The starting design was a 77-residue minibinder that laid two helices across the β-strands of its target, a DUF4783 domain-containing protein from a Cytophagales bacterium. All structures and binding effects described here were inferred by computation, and none was measured.

Target sequence: MRMIKIIASTFVLLNITFQVLAQEEVLKNIKAGFKSGNATVVSNHLSTRVEFALESDKKLLRKEKAALVLQDFFLVNKPKDFQLLHQGASKEGLKFYIGEYISVSGTHRVLIYLRKSLIEKIDISKE

Starting binder sequence: SLSPEQERPFDRELERRARYATRKLIRFRRLAAAAASGGGGLSPEELAEMKERLSREIDDLFNDRFSRKEAAKAANQ

Predicted complex (target, then binder):
């Protein structure tokens, strides 16, 4: 009885620690990718299907096409800086980030939604 | 006809909440910068408390518990 509780508690702690490390890596790569215009670093964390909204034009894209759209956005709007304004969560494990993308063509609001550490939505709109 | 994603009420509500949240976050950042450079009337503790309240408001905006009325009211401020 006591041995089983210790093994179960250790397993739970290991799983929680792993999830926290995975989320920190995703956030780090989102920030780095937007700040440097590196679509690959962000796209490694895309879900198989991504809702991509650019200037209110919303499309459901496969991961590969969403990566190309993001790459084109960075080429057209070369970054100067990216500032994370807020990170939060809603019930049922939705994680979201709100950031400000500062570029040669102006400033954009960036909203990123994650579920299980994979990006399911990217919403980019000029401010 | 239009795509289902373009017409879904949740997606439009999400966009409104995101615009509102971004505006408040940018406004707070400008307020904090002014306080730091001008030696203004807000202490670091007061700024931290304002940021904490703002963070909770934003998290509540993206909580599924918010009614459509409450979200529309917040988006119009």
């Amino acid at each position: 009885m006591r041995m089983i509780k210790i093994i179960a508690s250790t397993f739970v702690l290991l799983n929680i620690t792993f999830q926290v490390l995975a989320q920190e890596e995703v956030l780090k790569n989102i920030k780095a990718g937007f700040k440097s215009g590196n679509a690959t670093v962000v796209s490694n964390h895309l879900s198989t299907r991504v809702e991509f909204a650019l200037e209110s034009d919303k499309k459901l894209l496969r991961k590969e096409k969403a990566a190309l759209v993001l790459q084109d956005f960075f080429l057209v709007n070369k970054p100067k800086d990216f500032q994370l304004l807020h990170q939060g969560a809603s019930k049922e494990g939705l994680k979201f980030y709100i950031g400000e993308y500062i570029s040669v063509s102006g400033t954009h609001r960036v909203l990123i939604y994650l579920r299980k550490s994979l990006i399911e939505k990217i919403d980019i709109s000029k401010e | 006809s239009l795509s289902p994603e373009q017409e879904r009420p949740f997606d439009r509500e999400l966009e409104r909440r995101a615009r509102y949240a971004t505006r408040k976050l940018i406004r707070f950042r400008r307020l904090a910068a002014a306080a730091a450079s001008g030696g203004g009337g807000l202490s670091p503790e007061e700024l931290a408390e304002m940021k904490e309240r703002l963070s909770r408001e934003i998290d509540d905006l993206f909580n599924d518990r918010f009614s459509r009325k409450e979200a529309a009211k917040a988006a119009n401020q």

Along the binder's first helix, Leu14 lay against target Tyr113 and Lys121, Ala18 against Leu111, Thr22 against Arg109, and Leu25 against Leu85, His86 and Ile98. Binder Glu15 and Arg29 formed salt bridges with target Lys58 and Glu100 and hydrogen bonds to Ser56 and Gln83, respectively. From the second helix, Ile58 met target His86 and Phe96, Asp59 hydrogen-bonded to His86, and Phe62 rested on Phe96, Ile98 and Tyr113. Every substitution was made in the binder, and each variant was compared with its parent, the best design at that point.

## Variant 1: Gln6Gly

Under Gln6Gly, the predicted interface became neither stronger nor weaker. Position 6, early in the first helix, made no persistent contact with the target as either glutamine or glycine, so removing the side chain sacrificed no interaction. The substitution was not kept.

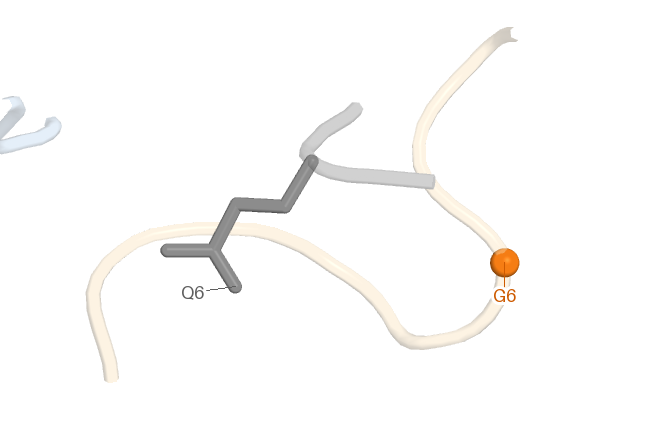
Gln6Gly, with the old binder overlaid on the new pose, the old side chain gray and the new one orange; target residues, blue elsewhere, are too distant to appear. Throughout, dashed lines are the polar contacts of just the one model drawn; the description keeps to bonds found in a majority of the models.

## Variant 2: Arg19Glu

The modelled interaction of the Arg19Glu variant kept the strength of the parent. In the first helix, Arg19 had only grazed target Arg109, whereas glutamate settled against it. Opposite charges might have been expected to help, but no salt bridge appeared, and the parent was retained.

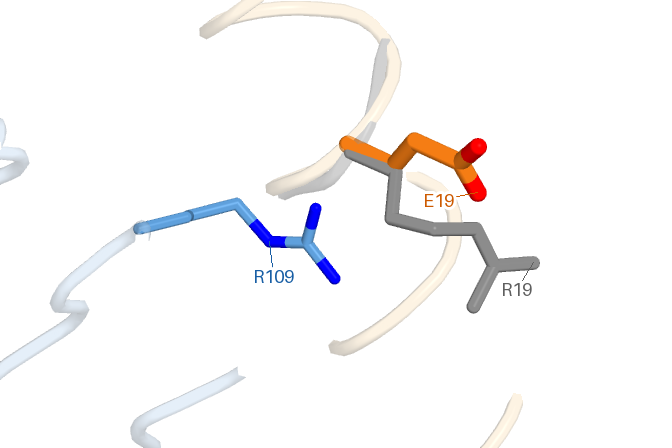
Arg19Glu beside target Arg109.

## Variant 3: Ala18Val

For the Ala18Val variant, the predicted strength of binding persisted. Both side chains reached from the first helix to target Leu111. The site apparently had room for the larger hydrophobic group but offered it no new partner, and alanine stayed.

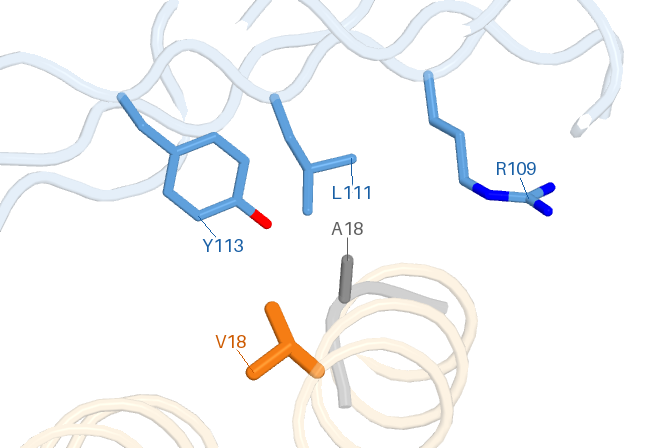
Ala18Val with target Arg109, Leu111 and Tyr113.

## Variant 4: Ile58Leu

Under Ile58Leu, the computed interface became weaker. Isoleucine had seated the second helix against target His86 and Phe96, and the variant could not be placed reliably, leaving its contacts unknown. Since leucine is similar in size and hydrophobicity but branches differently, the fit probably depended on shape. Ile58 was retained.

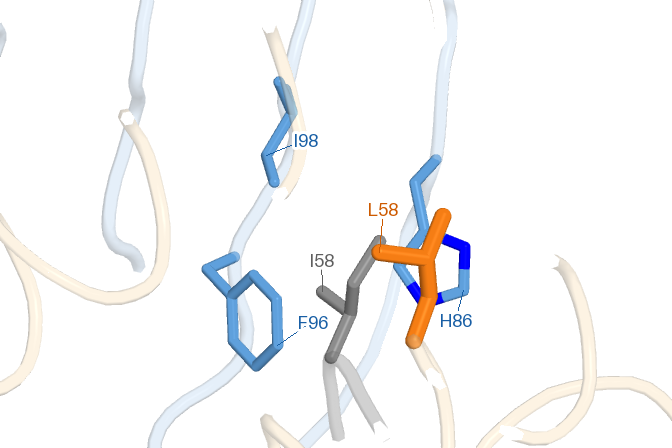
Ile58Leu with target His86, Phe96 and Ile98.

## Variant 5: Asn63Gln

The interaction made by the Asn63Gln variant was predicted to gain strength over the parent. Asparagine, in the second helix, had only brushed target Ser90 and Lys91, while glutamine formed a hydrogen bond to the backbone of target Ala89. The extra methylene plausibly brought the amide within reach of that strand. This variant became the parent.

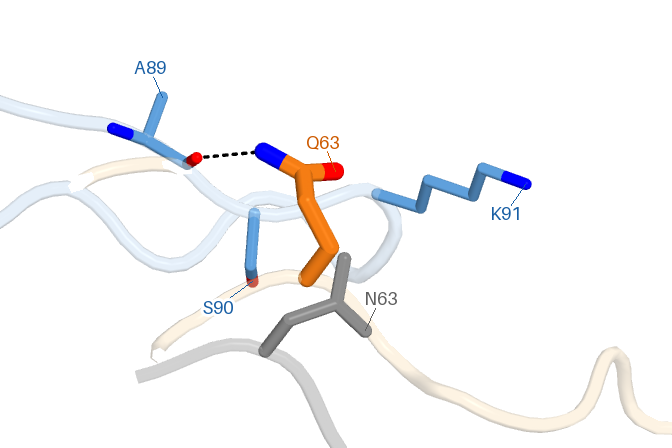
Asn63Gln with target Ala89, Ser90 and Lys91.

## Variant 6: Leu25Phe

For the Leu25Phe variant, the expected strength of binding shrank. Leucine had fitted the first helix against target Leu85, His86 and Ile98, and no dependable binding arrangement emerged with phenylalanine. A rigid aromatic ring may have been too bulky for this largely hydrophobic patch. The substitution was discarded.

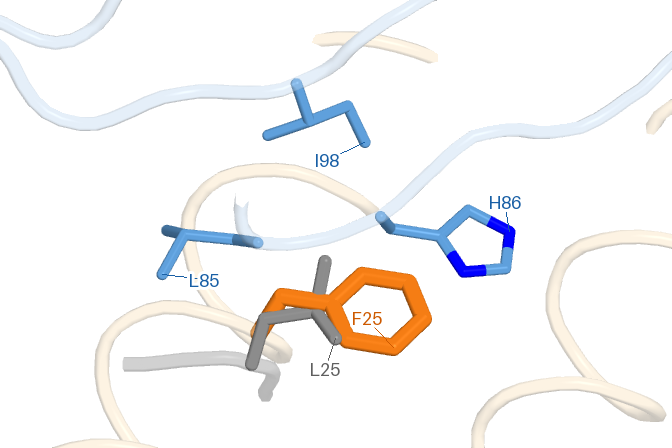
Leu25Phe with target Leu85, His86 and Ile98.

## Variant 7: Ser55Glu

Under Ser55Glu, the modelled interface weakened. The small serine of the second helix had made only glancing contact with target His86, and the variant's position on the target was uncertain. A longer, charged side chain might have disturbed the nearby contacts of binder Ile58 and Asp59 with that histidine. Serine was kept.

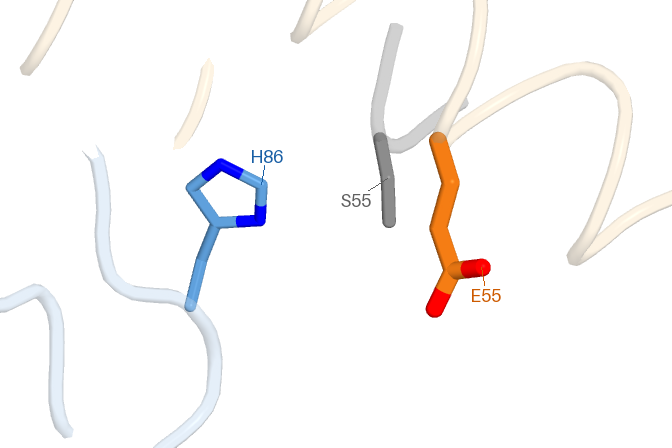
Ser55Glu beside target His86.

## Variant 8: Asp11Tyr

The predicted interaction of the Asp11Tyr variant lost strength against the parent. Aspartate, in the first helix, had sat near the like charge of target Glu51, whereas tyrosine found no lasting partner. Relieving a repulsion should have helped, so these contacts did not explain the loss. Asp11 remained.

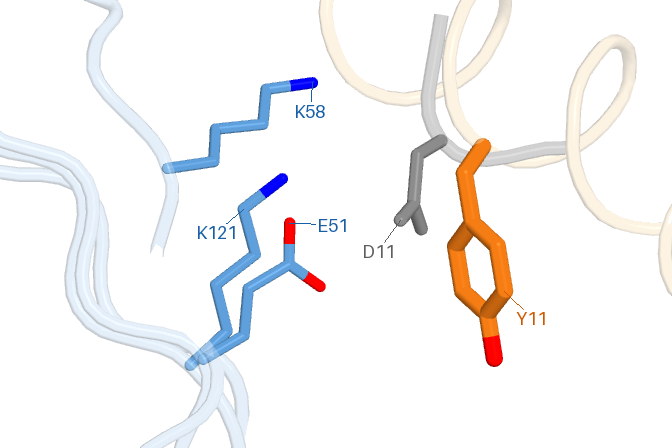
Asp11Tyr with target Glu51, Lys58 and Lys121.

## Variant 9: Ile26Thr+Ile58Gln

For the Ile26Thr+Ile58Gln variant, the computed strength of binding fell sharply. Ile26 in the first helix had lightly touched target Leu85, Glu100 and Glu127, while Ile58 in the second had lain against His86 and Phe96. With both made polar, no trustworthy complex was obtained. Lost hydrophobic packing was a likely cause, consistent with the earlier sensitivity of position 58, but the two effects could not be separated. Neither substitution was kept.

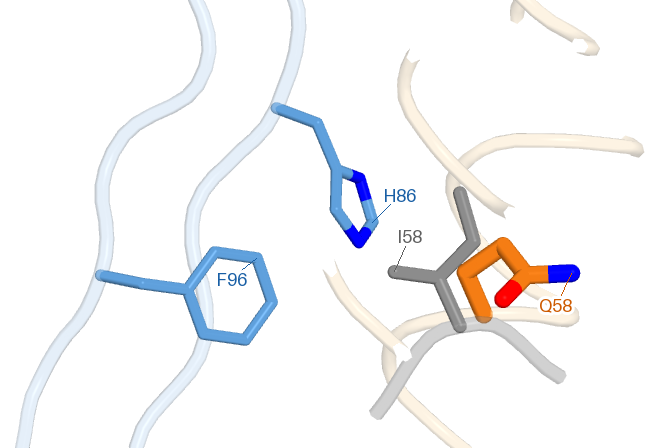
Ile58Gln with target His86 and Phe96.

## Variant 10: Ser1Tyr

Under Ser1Tyr, the predicted interface became much stronger. Neither residue engaged the target consistently from the binder's N-terminal loop, and the differences lay elsewhere. Binder Leu14 and Phe62 both gained contact with target Leu111, while Gln63 came to rest against target Lys91 and lost its hydrogen bond to the Ala89 backbone. The binder may have settled differently on the strands, although the contacts did not reveal how tyrosine would cause this. The variant became the parent.

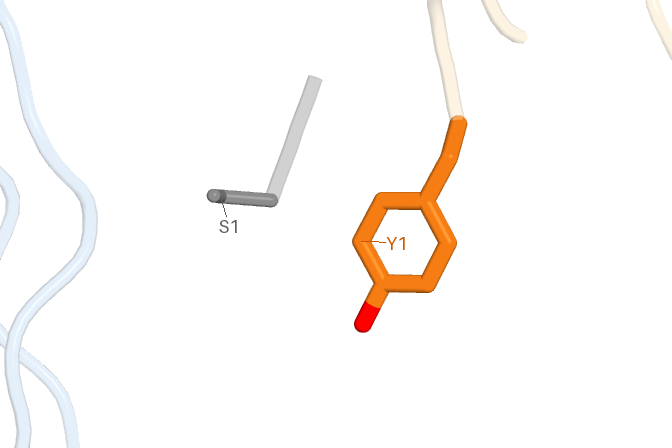
Ser1Tyr, with the old binder overlaid on the new pose and no target residue near enough to be drawn.

## Variant 11: Arg19Lys+Arg65Leu

The modelled interaction of the Arg19Lys+Arg65Leu variant gained greatly in strength over the parent. In that parent, both arginines faced positive charges, Arg19 in the first helix lying near target Arg109 and Arg65 in the second near target Lys121. Lys19, though still positive, lay against Arg109, and Leu65 made no sustained contact. Binder Gln63 also acquired a hydrogen bond to target Glu92. Reduced repulsion was a reasonable explanation, but neither substitution was tested alone, and reversing the charge at position 19 had earlier brought no benefit. Both were carried forward.

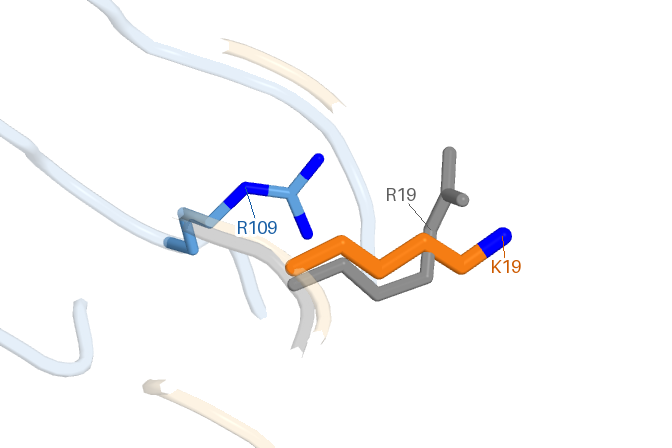
Arg19Lys beside target Arg109.

## Variant 12: Ser3Thr

For the Ser3Thr variant, the expected strength of binding held steady. Neither serine nor threonine had a stable target partner at this position in the N-terminal loop, so the added methyl group presumably had nothing to engage. The parent was unchanged.

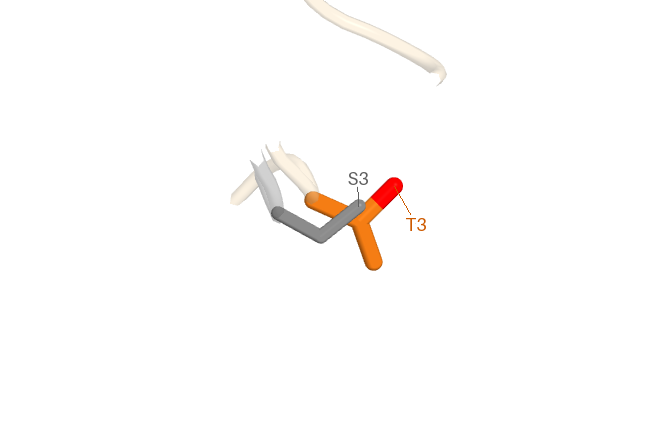
Ser3Thr, with no target residue close enough to be shown.

## Variant 13: Glu15Asp+Phe66Leu

Under Glu15Asp+Phe66Leu, the computed interface was about as strong as before. In the parent, Glu15 of the first helix now formed a salt bridge with target Arg109 and a hydrogen bond to Ser125, close to the like charge of Asp123. The shorter aspartate kept only the salt bridge. In the second helix, Phe66 had rested on target Glu92 and Leu94, whereas leucine merely skimmed Ser90, Lys91 and Leu94.

Elsewhere, binder Asp59 gained contact with target Phe96, while binder Leu14, Ile26 and Gln63 lost their respective interactions with target Tyr113, Glu100 and Glu92. These changes may have been minor or may have offset one another. Neither substitution was adopted.

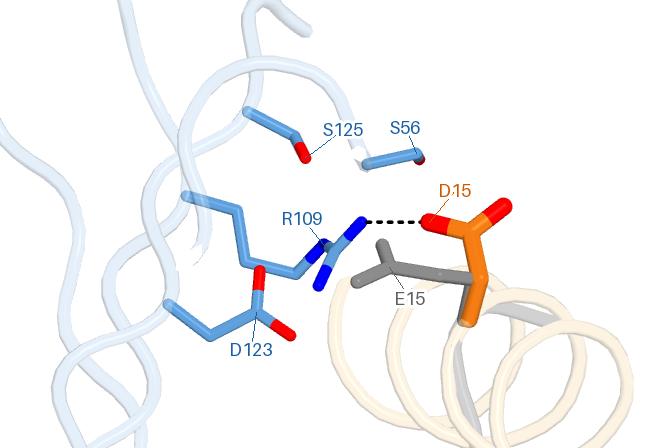
Glu15Asp with target Ser56, Arg109, Asp123 and Ser125.

## Variant 14: Ser67Asp

The interaction made by the Ser67Asp variant was predicted to match that of the parent. Serine, late in the second helix, had scarcely reached target Glu92. Aspartate formed a salt bridge with Lys91 in the same target loop, but the hydrogen bond from binder Gln63 to Glu92 disappeared. One polar interaction seemed to have been traded for another, and serine was retained.

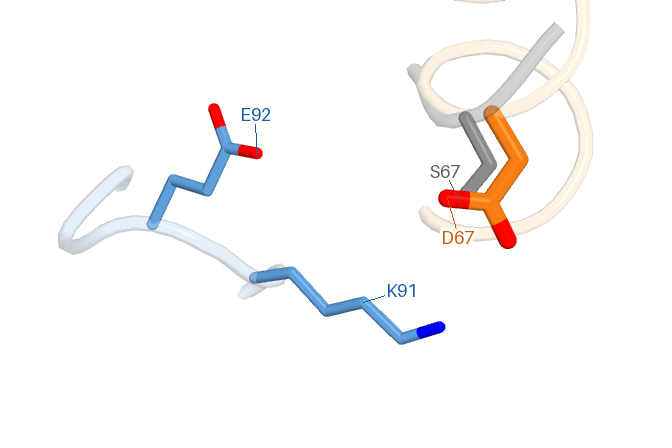
Ser67Asp with target Lys91 and Glu92.

## Variant 15: Glu15Arg

For the Glu15Arg variant, the modelled strength of binding persisted. The charge reversal removed the glutamate's bonds to target Arg109 and Ser125, but also its unfavorable approach to Asp123. Arginine instead lay against target Ser56 and hydrogen-bonded to it, suggesting that this first-helix position could use alternative polar partners. The parent kept Glu15.

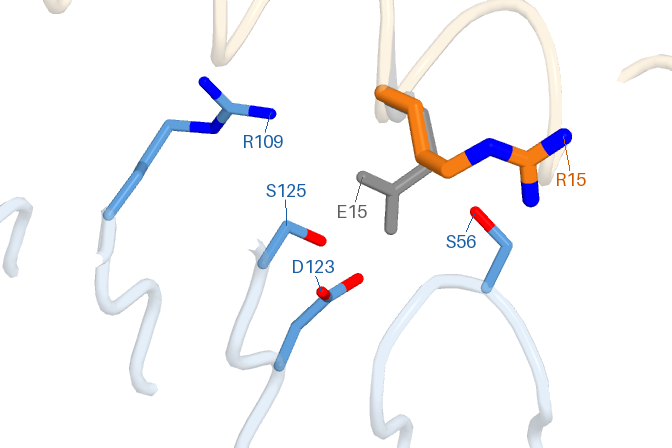
Glu15Arg with target Ser56, Arg109, Asp123 and Ser125.

## Variant 16: Asp11Lys+Glu15Val

Under Asp11Lys+Glu15Val, the predicted interface became much weaker. In this parent, Asp11 formed a salt bridge with target Lys58, which lysine exchanged for a hydrogen bond to the backbone of target Ser56. Val15 could not reproduce the glutamate's polar bonds and only grazed target Ser56 and Arg109. Along the same helix, binder Leu14 lost contact with target Tyr113 and Lys121, and Thr22 with Arg109. Removing both acidic residues probably loosened the first helix from the target, though the share of each was unresolved. The variant was discarded.

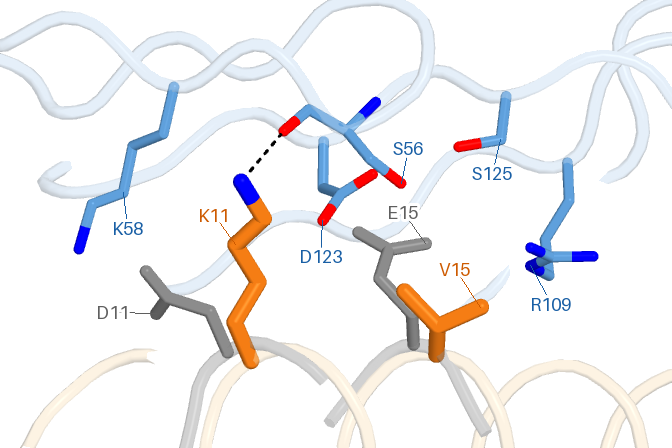
Asp11Lys+Glu15Val with target Ser56, Lys58, Arg109, Asp123 and Ser125.

## The final design and the target's preferences

The best design was Ser1Tyr+Arg19Lys+Asn63Gln+Arg65Leu. Its interface was modelled with confidence, and it was predicted to bind far more strongly than the starting design.

Final binder sequence: YLSPEQERPFDRELERRAKYATRKLIRFRRLAAAAASGGGGLSPEELAEMKERLSREIDDLFQDLFSRKEAAKAANQ

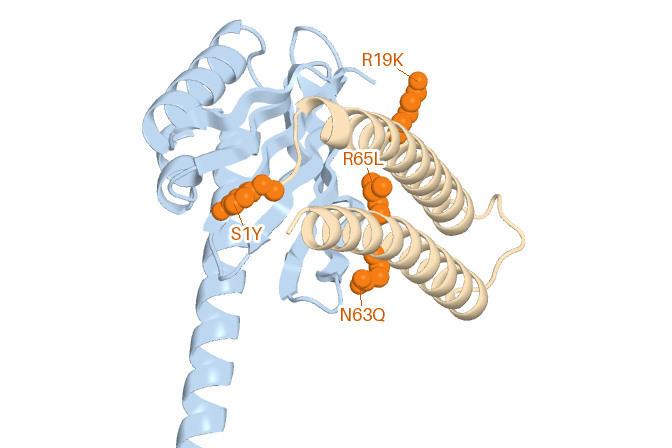
The whole final complex, with the target pale blue, the binder pale orange and the side chains that differ from the start shown as orange spheres.

The predictions favored a closely fitted hydrophobic core, in which binder Leu14, Leu25, Ile26, Ile58 and Phe62 covered target Leu85, His86, Phe96, Ile98, Leu111 and Tyr113. Shape appeared to matter alongside hydrophobicity, since leucine was preferred to phenylalanine at position 25 and isoleucine to leucine at 58.

Around this core, the favored design paired acidic Glu7 and Asp11 with target Lys58, basic Arg29 with target Glu100, and Asp59 with target His86. Glutamine was preferred to asparagine at binder position 63, where it ultimately hydrogen-bonded to target Glu92 and the Lys91 backbone, while position 15 accepted either charge. Binder Lys19 and Leu65 were favored as a pair over arginines facing target Arg109 and Lys121, and Tyr1 was favored without any direct contact to explain it.

The predictions argued against glutamate at binder position 55, tyrosine at 11, and the joint replacement of the acids at 11 and 15 by lysine and valine. In the core, they disfavored added bulk at position 25, altered branching at 58, and making 26 and 58 polar together.